Q: A single tryptophan sits among the mostly helical residues of a site on the target, a nuclear transport factor 2 family protein from Sciscionella. The binder is a nanobody, numbered sequentially along its chain.

Target: MSNTPNAGQVLRNCVELLEQGQFTEAIERYYADDVVVEHAFGIADPSRWEGKRALLEHLANAGPSTAREFHVRNVVLYEGADPEVAIVEWDTEGVSAVGKPFKAANLLVARVRGGRIVHSRDYHDHLRLAAANDALPGLVEALS

Starting binder: EVQLVESGGGLVQAGGSLRLSCVASGIIDDLYLMAWYRQPPGNERDWVATINGENIRYADSVKGRFTVSRDNAKNTLYLQMNSLEPEDTATYYCWDFNLLIWGQGTLVTVSS

Here is the predicted structure of the unmutated complex.
Amino acid sequence: MSNTPNAGQVLRNCVELLEQGQFTEAIERYYADDVVVEHAFGIADPSRWEGKRALLEHLANAGPSTAREFHVRNVVLYEGADPEVAIVEWDTEGVSAVGKPFKAANLLVARVRGGRIVHSRDYHDHLRLAAANDALPGLVEALS
Amino acid sequence: EVQLVESGGGLVQAGGSLRLSCVASGIIDDLYLMAWYRQPPGNERDWVATINGENIRYADSVKGRFTVSRDNAKNTLYLQMNSLEPEDTATYYCWDFNLLIWGQGTLVTVSS
């Protein structure tokens, strides 16, 4: 039996850190140095990060660092026939920088090699996040 | 910590002009999808303009008088405000849709 963890095991361990609010440690431990992360519903260009350093810098300046409260909840993991691929969905719950509560659904499709995430395609609810920050009208106009 | 810092506000007579700046302090991506909002005294924050790449959209109340521009080399978003009216009096804020942050605002007062 192989001792190399499959994608499900890697993501399960990663998500445990995310549920504890340890976002930086989760990325440091479970993402490859040359990881590629894409935001499938990304509104802006770029919506892609190449390398763990770029991803960590983005996280430090957005998401958990800008909200008053930011929590990962209701995590569900899916494993398929390809042992390199796993899917996780979760809710982000919290309070925005302007004090509005929010709940937004998220999904991530990861490819894992050598016990680390090498590619991640992330799906976030950018409209709900803009609405929670009182910025939705400007986003609607941007997409019109 | 990344911050958006607005500046250039002040007191101006009706018919005058001001240019506001929004400087992104710290290391960030290009200022690709951003907006200007304003909050008149005692009122809600109103959308003014959005820049999405090269596309710029304006609220009807400011079309033809306000112009948005961007200088990515300086990490600065600008709002050129011409033909100012007393109804333009507000605290002006910039917003970054990727970083989900507001600036702290700069006050514009237009006297008659």

What does the evidence rest on?

A: Structures and binding effects are all predicted from modelled interfaces, not measured.

Q: Against the starting baseline, is the binder variant T50V+R57I a predicted upgrade or downgrade?

A: Neither; a sideways move. In CDR2, T50 hydrogen-bonds to the target's G138 backbone and R57 forms a salt bridge with target E141. Both links go, but V50 packs against those residues, perhaps compensating.

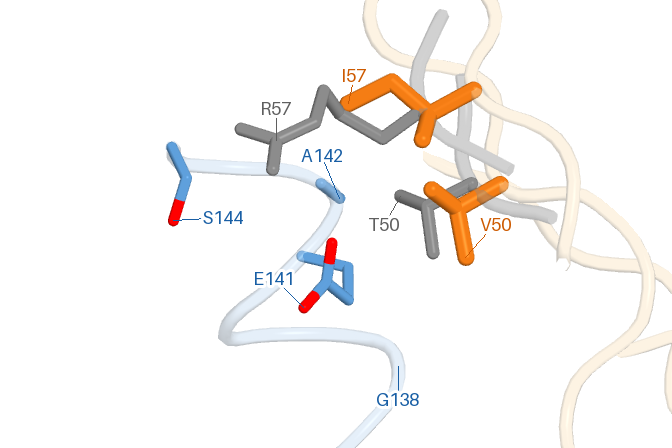
T50V+R57I near target G138, E141 and A142, with old side chains gray, new ones orange and target residues blue. These views use one predicted model apiece and draw its polar contacts as dashes; the description keeps to bonds found in a majority of the models.

Q: Tell me plainly whether L33F helps or harms predicted binding.

A: Neither, really. In CDR1, L33 lies against target I43 and A44. The ring also reaches L139 and A142, but binder N52 loses its hold on A142. The baseline stays.

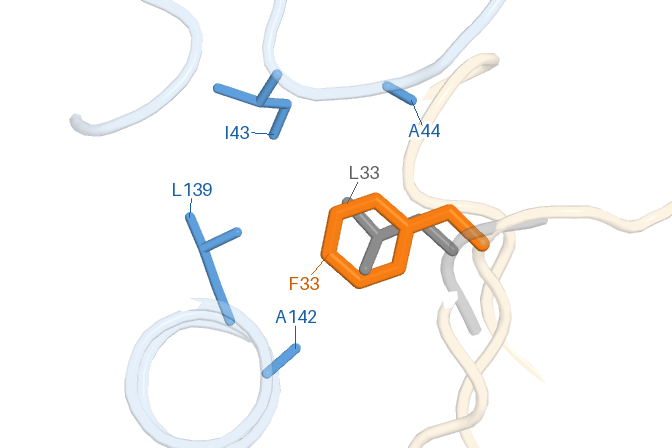
L33F beside target I43, A44, L139 and A142.

Q: Is my colleague right that D29E+N98G should bind more poorly than the baseline?

A: No, it is predicted to bind more strongly, and becomes the baseline. In CDR1, D29 only grazes target P46 and W49; the longer E29 packs on the proline and hydrogen-bonds to the tryptophan. CDR3 position 98 makes little contact either way. Added reach may explain the gain, though neither mutation is isolated.

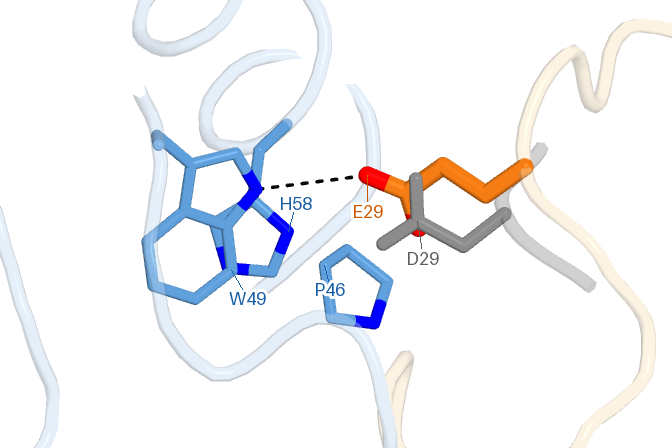
D29E near target P46, W49 and H58.

Q: Is L100F an upgrade or a downgrade?

A: A predicted upgrade, and it is kept. In CDR3, L100 rests on target L129 alone, while F100 also meets I43, H126 and A130. The larger ring probably fills a mostly nonpolar hollow.

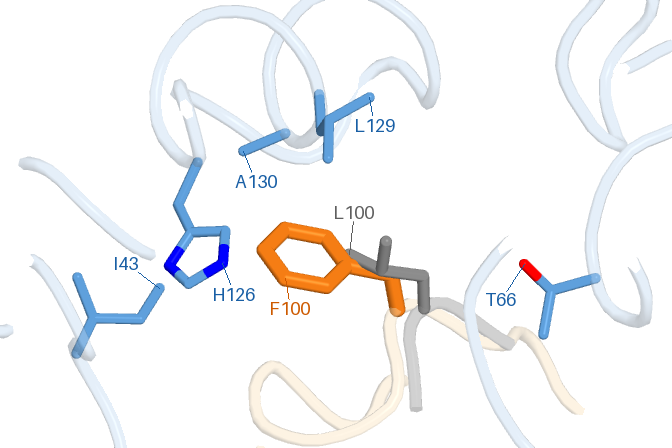
L100F among target I43, H126, L129 and A130.

Q: Does E29N+L33Y help or harm?

A: It harms predicted binding greatly. N29 loses the glutamate's contacts with target P46, W49 and H58. Y33 keeps target A44 but loses A142, and its hydroxyl may suit this nonpolar patch poorly. Either mutation could be responsible.

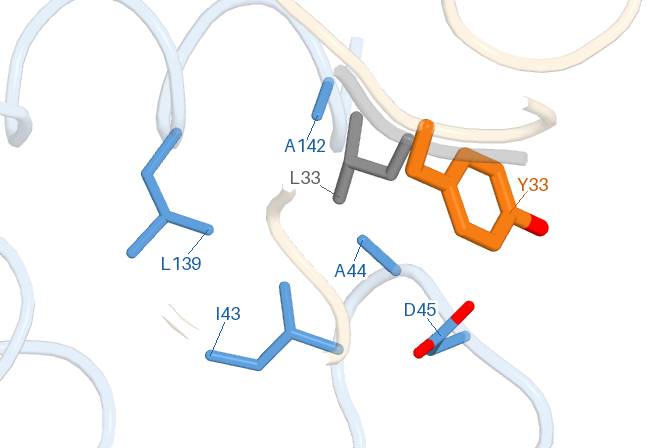
L33Y near target I43, A44 and A142.

Q: My colleague expects L33F+F97Y to bind more poorly. Your opinion?

A: It is predicted to bind more strongly, and both mutations carry forward. F33 again spans target I43, A44, L139 and A142. In CDR3, Y97 keeps the phenylalanine's packing and adds hydrogen bonds to the backbone of target A135 and L139. Since L33F alone changed little earlier, the new hydroxyl, or the pairing, probably matters.

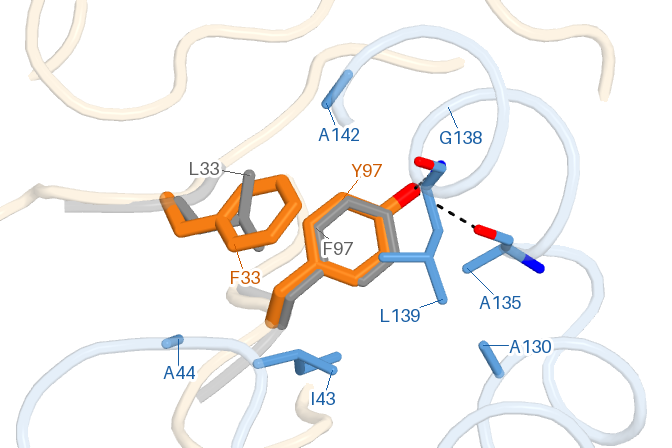
L33F+F97Y with target I43, A44, A135, L139 and A142.

Q: Upgrade or downgrade for E29F+F100L?

A: A predicted downgrade, so it is dropped. L100 retreats to target L129 alone, giving up I43, H126 and A130. Position 29 merely trades a faint touch on target P46 for one on N61. Losing the ring at 100 is the likelier cause, given its earlier gain.

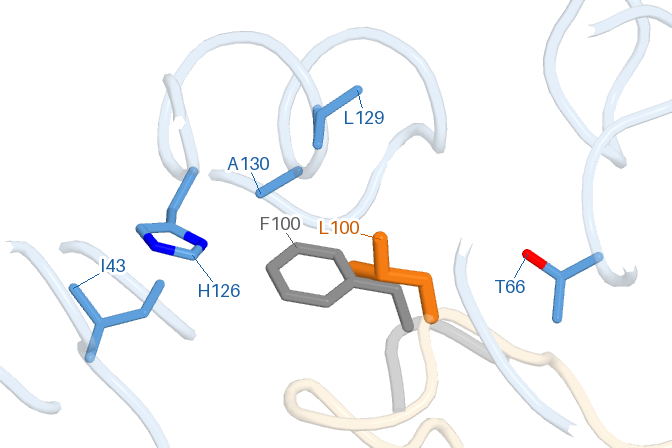
F100L among target I43, H126, L129 and A130.

Q: Plainly, does F33I+L99A help or harm?

A: It harms, in the prediction. I33 only brushes the nonpolar patch that F33 covers, and in CDR3, A99 scarcely reaches target N61, where L99 packs. Both smaller side chains probably leave gaps.

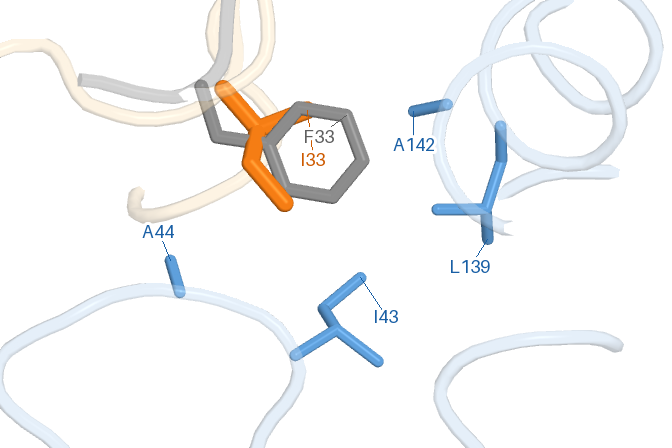
F33I beside target I43, A44, L139 and A142.

Q: Is it true, as my colleague thinks, that T50G binds more poorly?

A: Yes, that is the prediction. Glycine loses the hydrogen bond to target G138 and makes no lasting contact. Valine was tolerated here alongside R57I, so the cost may come from emptied space or a looser backbone more than from that bond.

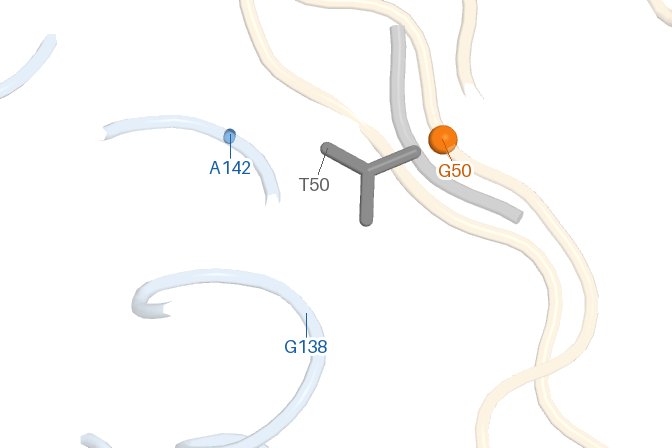
T50G near target G138 and A142.

Q: Is E29D+Y32R+G98D an upgrade or a downgrade?

A: Neither, as modelled, so the baseline stands. In CDR1, Y32 hardly touches target D45, whereas R32 packs on A44 and P46 and hydrogen-bonds to the P46 backbone. D98 also settles against target A44. However, D29 disengages and binder W47, R57 and Y97 each lose some packing, perhaps cancelling the gains.

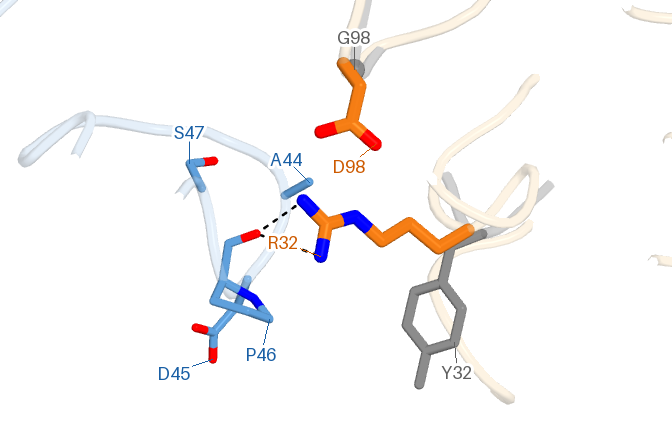
Y32R+G98D near target A44, D45 and P46.

Q: Does I28T help or harm?

A: Neither, really, in the prediction. In CDR1, I28 has no stable contact, while T28 hydrogen-bonds to target E57. That bond may do little more than replace one to water. It is not kept.

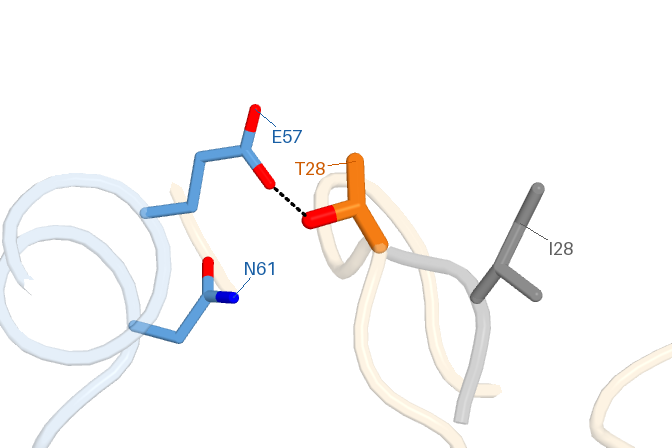
I28T near target E57 and N61.

Q: My colleague suspects W95S+G98Y binds more poorly. Is that so?

A: Yes, far more poorly by prediction, and the variant cannot be placed reliably on the target. Serine removes the CDR3 tryptophan that lies on target N133 and A135, and tyrosine may crowd the space by target A44 and H58. Without a trustworthy structure, both explanations are guesses.

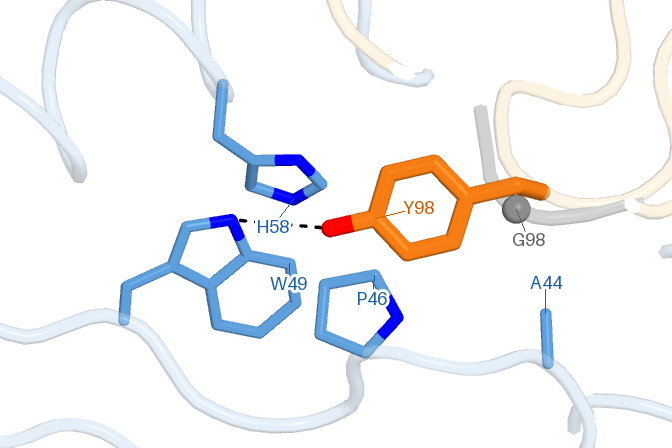
G98Y near target A44, P46, W49 and H58.

Q: Is E29Y+Y97F an upgrade or a downgrade?

A: A predicted downgrade. Y29 improves on a faint contact by packing on target P46 and hydrogen-bonding to H58. But F97 loses both hydrogen bonds to the target backbone, and binder R57 loses its salt bridge. This fits a useful hydroxyl at 97 without isolating it.

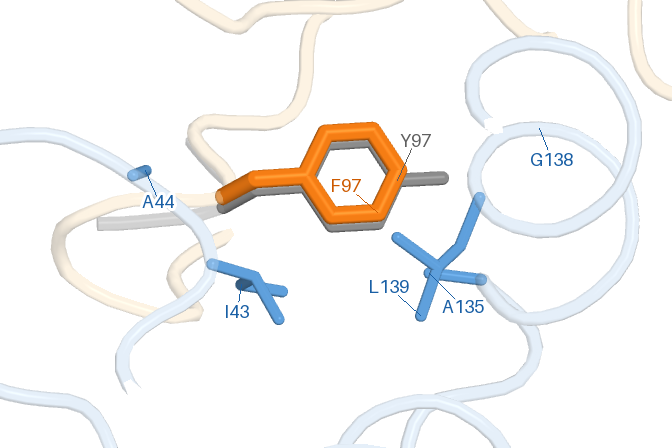
Y97F among target I43, A135, G138 and L139.

Q: Does G26R+D30N+Y32E help or harm?

A: It helps predicted binding and becomes the baseline. All three lie in CDR1 and previously made little or no contact. R26 forms a salt bridge with target E57, N30 skims D45 and P46, and E32 stays clear. Binder I28 now packs on target E57 and N61, and E29 bonds to W49. The loop seems better seated, though the credit cannot be divided.

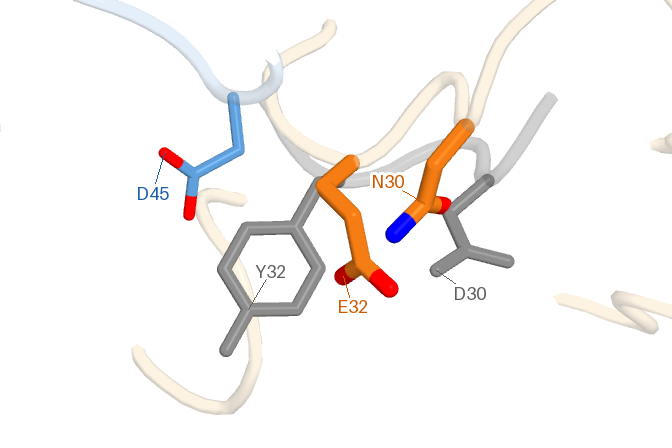
D30N+Y32E near target D45.

Q: Is my colleague right that T50I+L99E binds more poorly?

A: Yes, it is predicted to be much weaker. I50 swaps the hydrogen bond to target G138 for packing, and E99 swaps packing on target N61 and A62 for a hydrogen bond to H58. Binder I28 and E29 also lose packing. A charge at 99 may unsettle the neighbouring loop, but I50 could contribute.

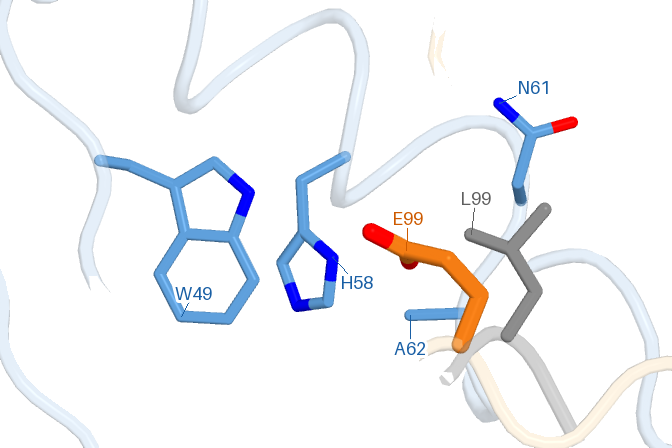
L99E near target H58, N61 and A62.

Q: Which design comes out best?

A: The one carrying G26R+D29E+D30N+Y32E+L33F+F97Y+N98G+L100F. It is predicted to bind far better than the start, with a confidently modelled interface.

Final binder: EVQLVESGGGLVQAGGSLRLSCVASRIIENLEFMAWYRQPPGNERDWVATINGENIRYADSVKGRFTVSRDNAKNTLYLQMNSLEPEDTATYYCWDYGLFIWGQGTLVTVSS

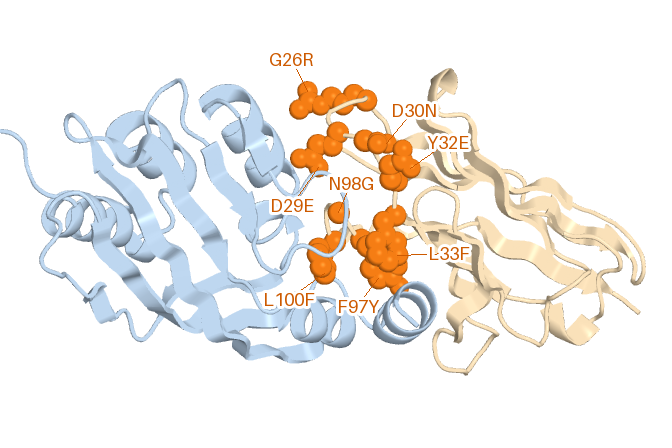
The final complex, with the target pale blue, the binder pale orange and changed side chains as orange spheres.

Q: What does this target want from a binder?

A: The predictions favor aromatic rings around target I43: phenylalanine at binder position 100, tyrosine at 97 with its hydroxyl available to the target backbone, and, with less certainty, phenylalanine at 33. Binder W95 and framework Y37, W47 and W102 line the target's N133 to E141 stretch, though of these only W95 is mutated in any variant.

Elsewhere, the favored design has threonine at 50, leucine at 99, glutamate at 29 reaching target W49, and arginines at 26 and 57 facing target E57 and E141.

The predictions argue against glycine at 50 and, from combined mutations only, against shrinking 33, 95, 99 or 100, tyrosine at 33 or 98, and glutamate at 99. An extra hydrogen bond or wider contact does not by itself ensure a predicted gain.